The target was FeoA from Candidatus Koribacter versatilis.

Target sequence: MAAKAAARKPGVSLDRVPNHTEIEIVALPNDVEHVKMLGQLGIREEERAHVRAIAPMGGPILLEIGGSAVAIARGVAKRIRVRVV

Starting binder: SEDEFLAKLIKRVYKEKLGIDLDEKTIEEYIEFIKEILEIVRKAAGGKSAAEFTEEYKQNFFVNAASALAADGNGVFSFNEEVYEEAKKEYEKQ

Modelled complex:
Amino acid sequence: MAAKAAARKPGVSLDRVPNHTEIEIVALPNDVEHVKMLGQLGIREEERAHVRAIAPMGGPILLEIGGSAVAIARGVAKRIRVRVV
Amino acid sequence: SEDEFLAKLIKRVYKEKLGIDLDEKTIEEYIEFIKEILEIVRKAAGGKSAAEFTEEYKQNFFVNAASALAADGNGVFSFNEEVYEEAKKEYEKQ
């Protein structure tokens, strides 16, 4: 498994992405429990997703990924790096 | 109606979790958020259903969504249509 150590992973945090935006997952939180939980829901590096809704008052962000609806708390979204596509 | 069910659920959750009485505009915005979830799930139903998801998807959507809405929790939620429909049926019996 070759890491992309020399490659850039710029991206933006998911909580800063506008509504109705297509994205690609670049990096997940560093902690093992979140990586496992997110992966079970289809949120993995290089996966495409669509931001479908943003709840008010600091509420969750809705992603459509692989035909599934996944709501992500803003605290988790701040730790997910994505690229707008 | 589905909107009335959602409004009552959202109000109850915020009152119980945070002690906050939401204004109608915020409640309407949360209703629209949940409708986007329902649209995604119902559009996918022809090829996938809630029953095809793992046990993690059986979590009570509204309780977990409320935790994410009410706290700075680190939760990630997947909608469980069976749990939603059961809750809606219970509401409609009243």

None of these binders was made or tested; their structures and binding effects were all predicted.

The first round changed the binder's loop residue Asn74 to Gln. Asn74 had grazed the target's His34, Met37, Gly75 and Val76. The variant was predicted to bind far more avidly than the starting design and became the current lead. Gln74 only brushed the target's Ala73 and Val76, which hardly explained the gain, though the binder's Phe33 now reached the target's Ala71.

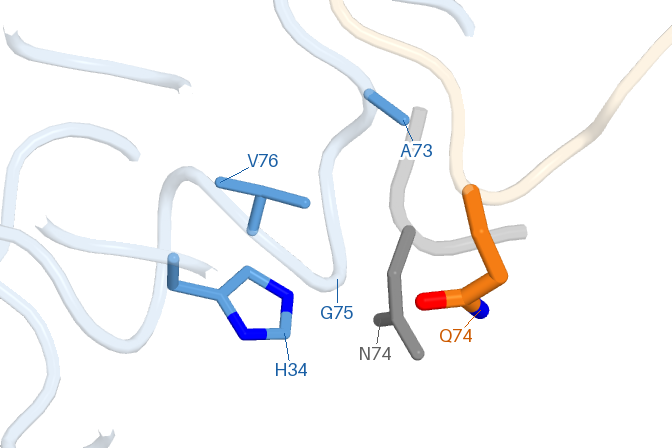
Asn74 to Gln (old side chain gray, new orange) beside the target's His34, Ala73, Gly75 and Val76 (blue). Throughout, dashed lines are the polar contacts of just the one model drawn; the text counts only contacts that most of the models share.

Next came Tyr30 to Glu, Glu36 to Ser and Gly75 to Lys. In the binder's second helix, Tyr30 had rested on FeoA's Ala55 and Pro56, hydrogen-bonding to the proline's backbone, and Glu36 had salt-bridged FeoA's Arg52. The binder's loop residue Gly75 had paired backbones with FeoA's Ala73. Together the mutations made for a far worse predicted binder. No reliable complex emerged, and the blame could not be divided.

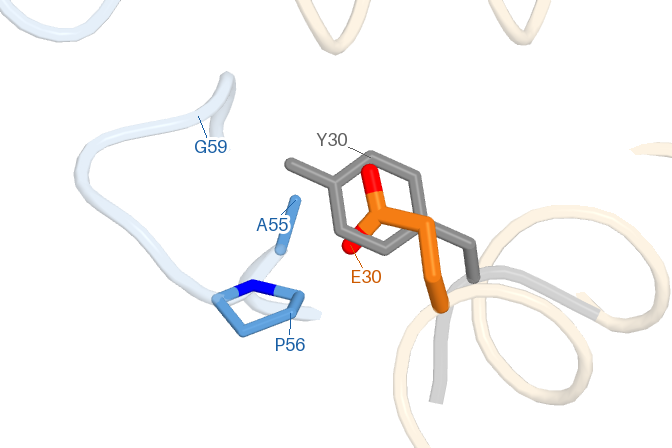
Tyr30 to Glu near the target's Ala55, Pro56 and Gly59.

The third round combined Glu36 to Arg, Lys43 to Gln and Gln74 to Asn. These replaced the salt bridges to the target's Arg52 and Glu64, respectively, and reversed the first mutation. Modelled binding was much looser than the current lead's. Arg36 retained only packing on the target's Leu62, and Gln43 made no lasting contact. Repulsion from Arg52 may have contributed, but restoring Asn74 was probably costly already.

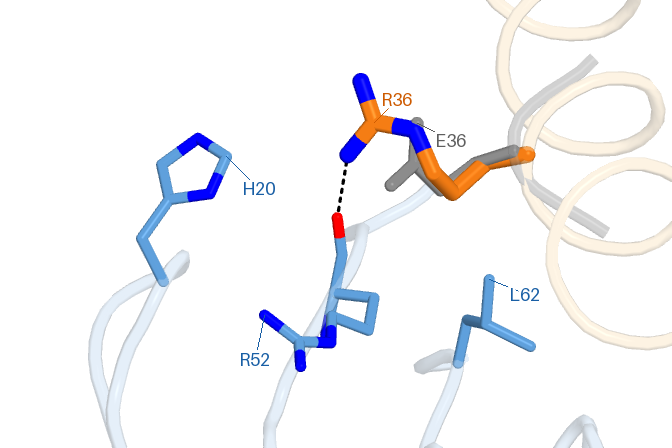
Glu36 to Arg near the target's His20, Arg52 and Leu62.

Phe33 to Asn was then tried with Gly73 to Leu and Gln74 to Ile. Phe33, in the second helix, had covered the target's Ala53 to Ala55, Pro60 to Leu62, and Ala71; both loop residues had touched FeoA lightly. This variant was expected to be a much looser partner, and had no dependable pose. A small amide would cover that nonpolar patch poorly, although the loop mutations could also have mattered.

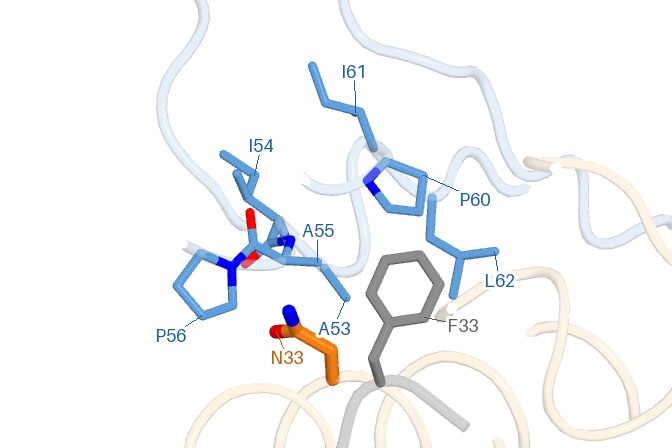
Phe33 to Asn, overlaid on the earlier pose, with the target's Ala53 to Pro56 and Pro60 to Leu62.

Round five changed only Tyr30 to Lys, at the contact with FeoA's Ala55 and Pro56. It sharply impaired predicted binding, leaving the docking uncertain. A flexible, charged chain presumably could not replace an aromatic ring lying against proline.

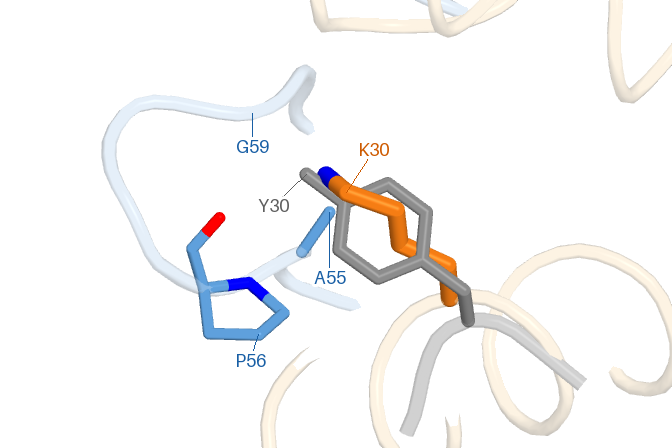
Tyr30 to Lys, overlaid on the earlier pose, with the target's Ala55, Pro56 and Gly59.

Ile37 to Val shortened a second-helix residue that leaned on the target's Leu62. The variant was predicted to bind far less avidly than the current lead. Val37 still touched Leu62, but the binder's Glu36 stopped packing against Leu62 and Arg52. Losing one methyl group may have loosened the surrounding fit.

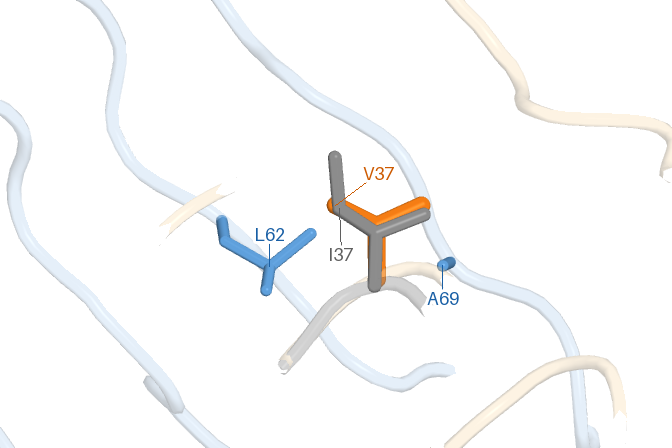
Ile37 to Val near the target's Leu62 and Ala69.

One helical turn along, Ile40 to Glu replaced a side chain nestled among FeoA's Arg52, Leu62, Glu64 and Ala69. It made for a much worse binder in the prediction, with no trustworthy placement. Despite the nearby arginine, a carboxylate was probably ill suited to lying against Leu62 and beside Glu64.

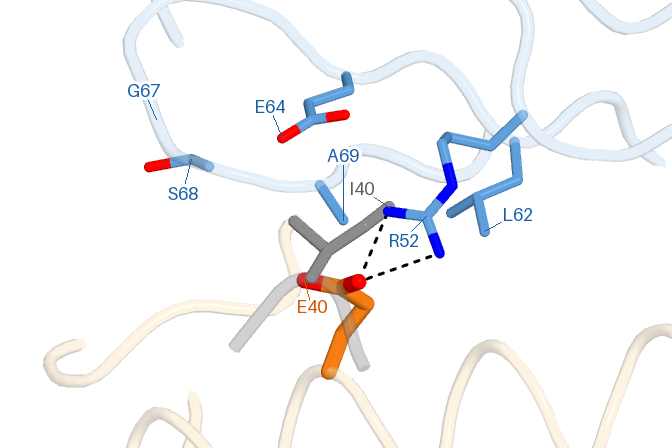
Ile40 to Glu among the target's Arg52, Leu62, Glu64 and Ala69.

Round eight brought Glu36 to Gln, Ala66 to Val and Gly73 to Asp. Glu36 had paired with the target's Arg52, Ala66 in the third helix had no stable target contact, and Gly73 had skimmed the target's Ala73. Computed binding was tighter, and all three mutations were carried into the new lead. Gln36 hydrogen-bonded to FeoA's Arg52 and packed on its Ala53, while Val66 made no steady contact. Asp73 formed a backbone hydrogen bond with FeoA's Gly75, and the binder's Gln74 gained a hydrogen bond to FeoA's Arg79. A better-seated loop was a plausible cause, but no mutation could be credited alone.

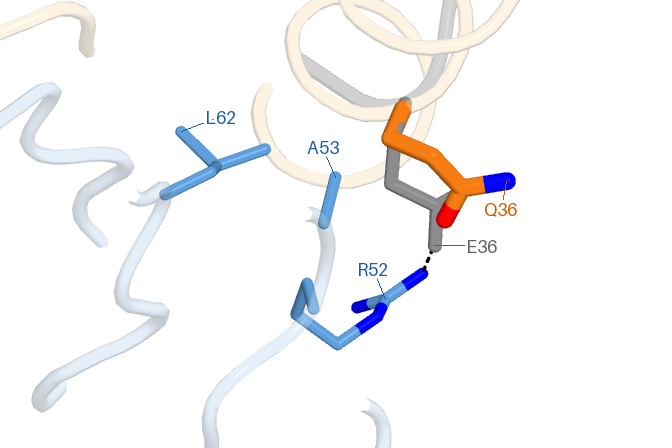
Glu36 to Gln near the target's Arg52, Ala53 and Leu62.

Tyr30 to Asn, Gln36 to Glu and Ile40 to Val followed, altering contacts centred on the target's Pro56, Arg52 and Leu62, respectively. FeoA was predicted to find this a far looser partner. Glu36 restored the salt bridge, but Asn30 lost the target's Ala55 and the hydrogen bond to Pro56, and Val40 no longer reached Leu62. The smaller side chains probably left too much surface uncovered.

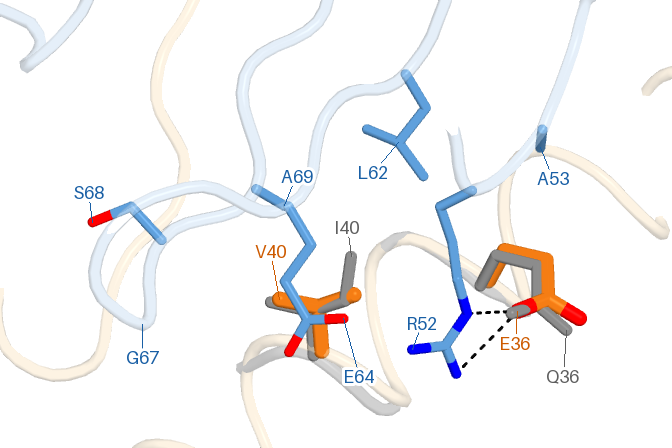
Ile40 to Val and Gln36 to Glu near the target's Arg52, Ala53, Leu62 and Glu64.

The tenth round joined Thr26 to Gln, Tyr30 to Asn and Ala44 to Lys. Along the second helix, these residues had touched the target's Met57, Ala55 and Pro56, and Gly67, respectively. The set greatly impaired modelled binding and gave no convincing complex. Given the earlier rounds, losing the tyrosine was the main suspect.

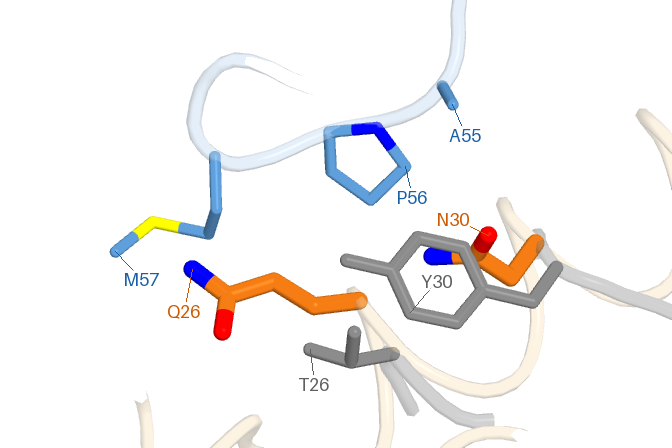
Tyr30 to Asn and Thr26 to Gln near the target's Ala55, Pro56 and Met57.

Tyr30 to Asn was then examined alone, removing the ring from FeoA's Ala55 and Pro56. This variant was expected to bind far less avidly than the current lead, and its pose was unresolved. The mutation could therefore account for both preceding results. Acidic, basic and neutral replacements had all fared badly, suggesting that tyrosine's shape and hydrogen bond mattered more than charge.

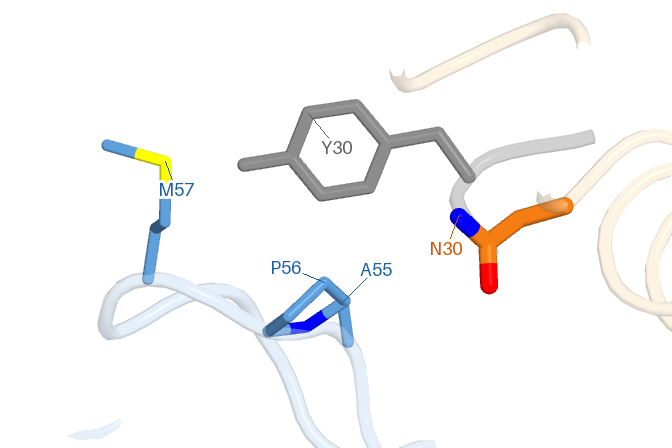
Tyr30 to Asn, overlaid on the earlier pose, with the target's Ala55, Pro56 and Met57.

Gln74 to Asp put an acid in place of the residue hydrogen-bonded to the target's Arg79. It made for a worse predicted binder. Asp74 formed no salt bridge and merely grazed FeoA's Ala73 and Val76, while the binder's Asp73 lost its backbone bond. Like Asn, Asp may simply have been too short.

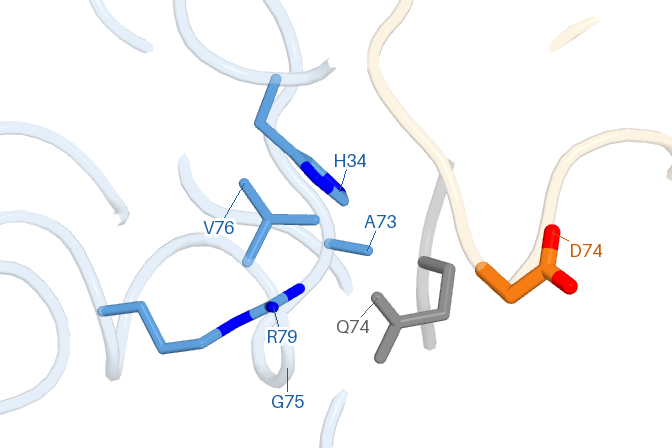
Gln74 to Asp near the target's His34, Ala73, Gly75, Val76 and Arg79.

Round thirteen combined Ile37 to Val, Ala44 to Lys and Phe77 to Leu. Ile37 had touched the target's Leu62 and Ala44 its Gly67, while Phe77, in the binder's strand, had paired backbones with FeoA's Ala71. Predicted binding was much looser than the current lead's. Val37 and Leu77 kept those contacts and Lys44 skimmed Gly67, but the binder's Phe33 lost Ala71. Val37, already damaging alone, may have been enough.

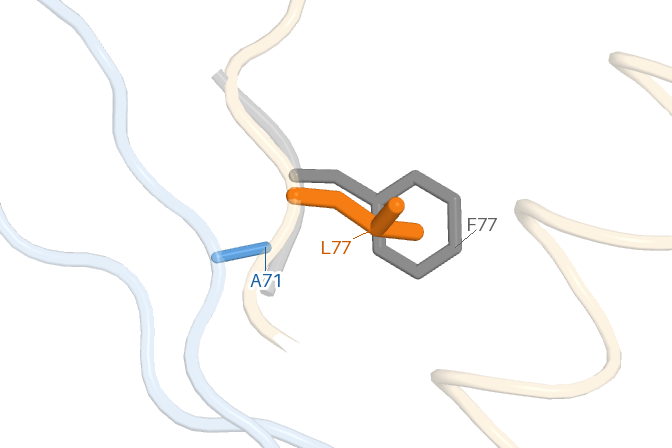
Phe77 to Leu beside the target's Ala71.

Ala44 to Lys was next made by itself, at the contact with FeoA's Gly67. The target was expected to find it an essentially unchanged partner, and the current lead stayed. Lys44 hydrogen-bonded to the target's Ser68, which the binder's Asn80 stopped touching. This position apparently had room for a long polar side chain.

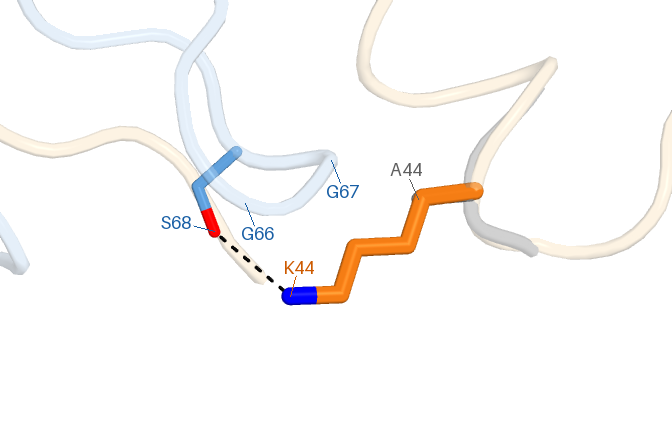
Ala44 to Lys near the target's Gly66, Gly67 and Ser68.

Phe33 to Leu came with Val76 to Ile and Phe77 to Ile. Phe33 had spanned the patch around FeoA's Leu62, and Phe77 had bonded to its Ala71. The binder's strand residue Val76 had nestled against FeoA's Met37, Leu38, Leu41, Ile72 and Val76. The combination severely impaired computed binding. Leu33 reached only Ala53 and Ala55, and Ile76 lost Leu41 and Ile72, although Ile77 kept the backbone bond. Both patches seemed to need a particular shape as well as hydrophobicity, but the effects were not separated.

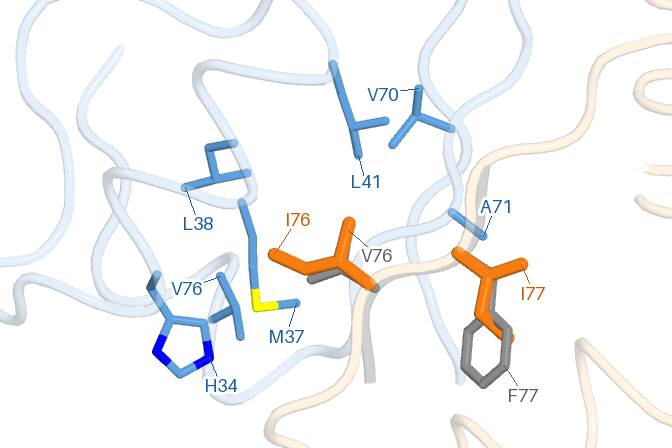
Val76 to Ile and Phe77 to Ile near the target's Met37, Leu38, Leu41, Ala71 and Val76.

Gln36 to Glu revisited the hydrogen bond to the target's Arg52. The variant was predicted to bind about as well as the current lead, and Gln36 was kept. Glu36 formed a salt bridge and still packed on FeoA's Ala53. Either pairing evidently served, so round eight's gain probably came from the mutations at 66 or 73.

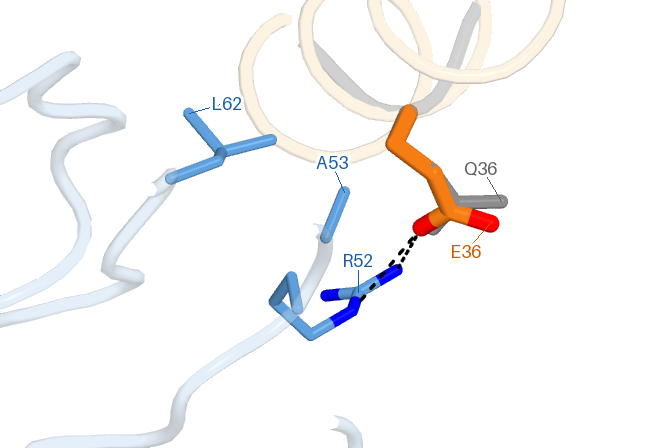
Gln36 to Glu near the target's Arg52, Ala53 and Leu62.

Asp72 to Ala changed a loop residue that had only brushed FeoA's Ala73. It made for a far worse modelled binder and was not kept. Ala72 retained that light touch, but the binder's Asp73 and Gln74 lost their hydrogen bonds to the target, and Phe33 lost FeoA's Ala71. Asp72 may have held the loop in shape.

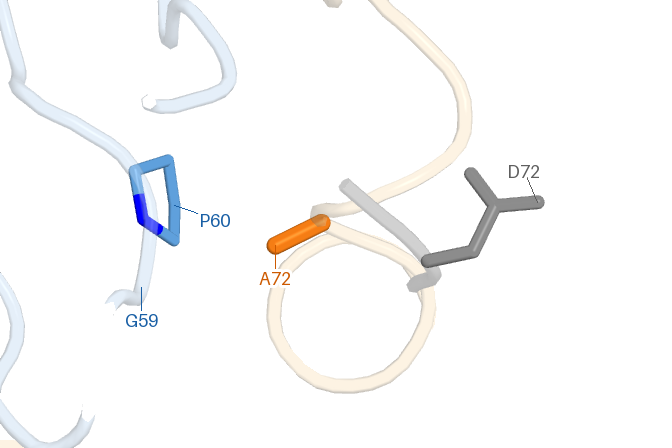
Asp72 to Ala, with the old binder overlaid on the new pose, near the target's Gly59 and Pro60.

The best design was round eight's, carrying Glu36 to Gln, Ala66 to Val, Gly73 to Asp and Asn74 to Gln. It had a confidently modelled interface and was predicted to bind far better than the start.

Final binder: SEDEFLAKLIKRVYKEKLGIDLDEKTIEEYIEFIKQILEIVRKAAGGKSAAEFTEEYKQNFFVNAVSALAADDQGVFSFNEEVYEEAKKEYEKQ

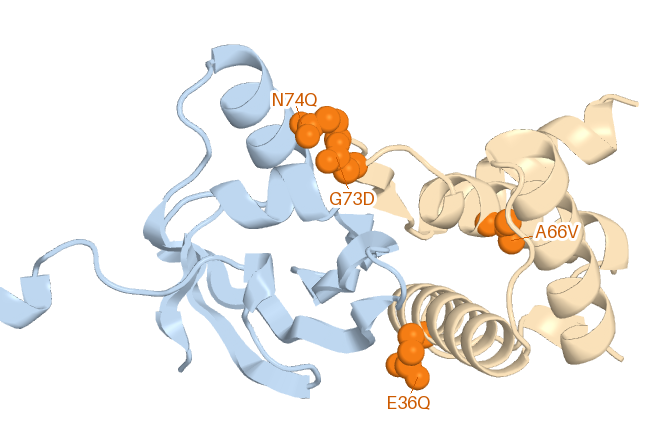
The final complex, with the target pale blue, the binder pale orange and side chains differing from the start as orange spheres.

For FeoA, the predictions favored a helix presenting full-sized aromatic and aliphatic side chains: Tyr30 against the target's Pro56, and Phe33, Ile37 and Ile40 around its Leu62. Alongside, they favored a strand paired with the target's Ala69 and Ala71, with the binder's Val76 against FeoA's Met37, Leu38 and Leu41. The evidence for Phe33 and Val76 came only from contacts and combined mutations. The preferred binder loop had Asp72, probably Asp73, and Gln74 reaching the target's Arg79. Position 36 accepted Gln or Glu opposite FeoA's Arg52, and position 44 accepted Ala or Lys. The predictions argued against replacing Tyr30, shortening residues 37 or 74, placing an acid at 40, or trimming Asp72 merely because it made little contact.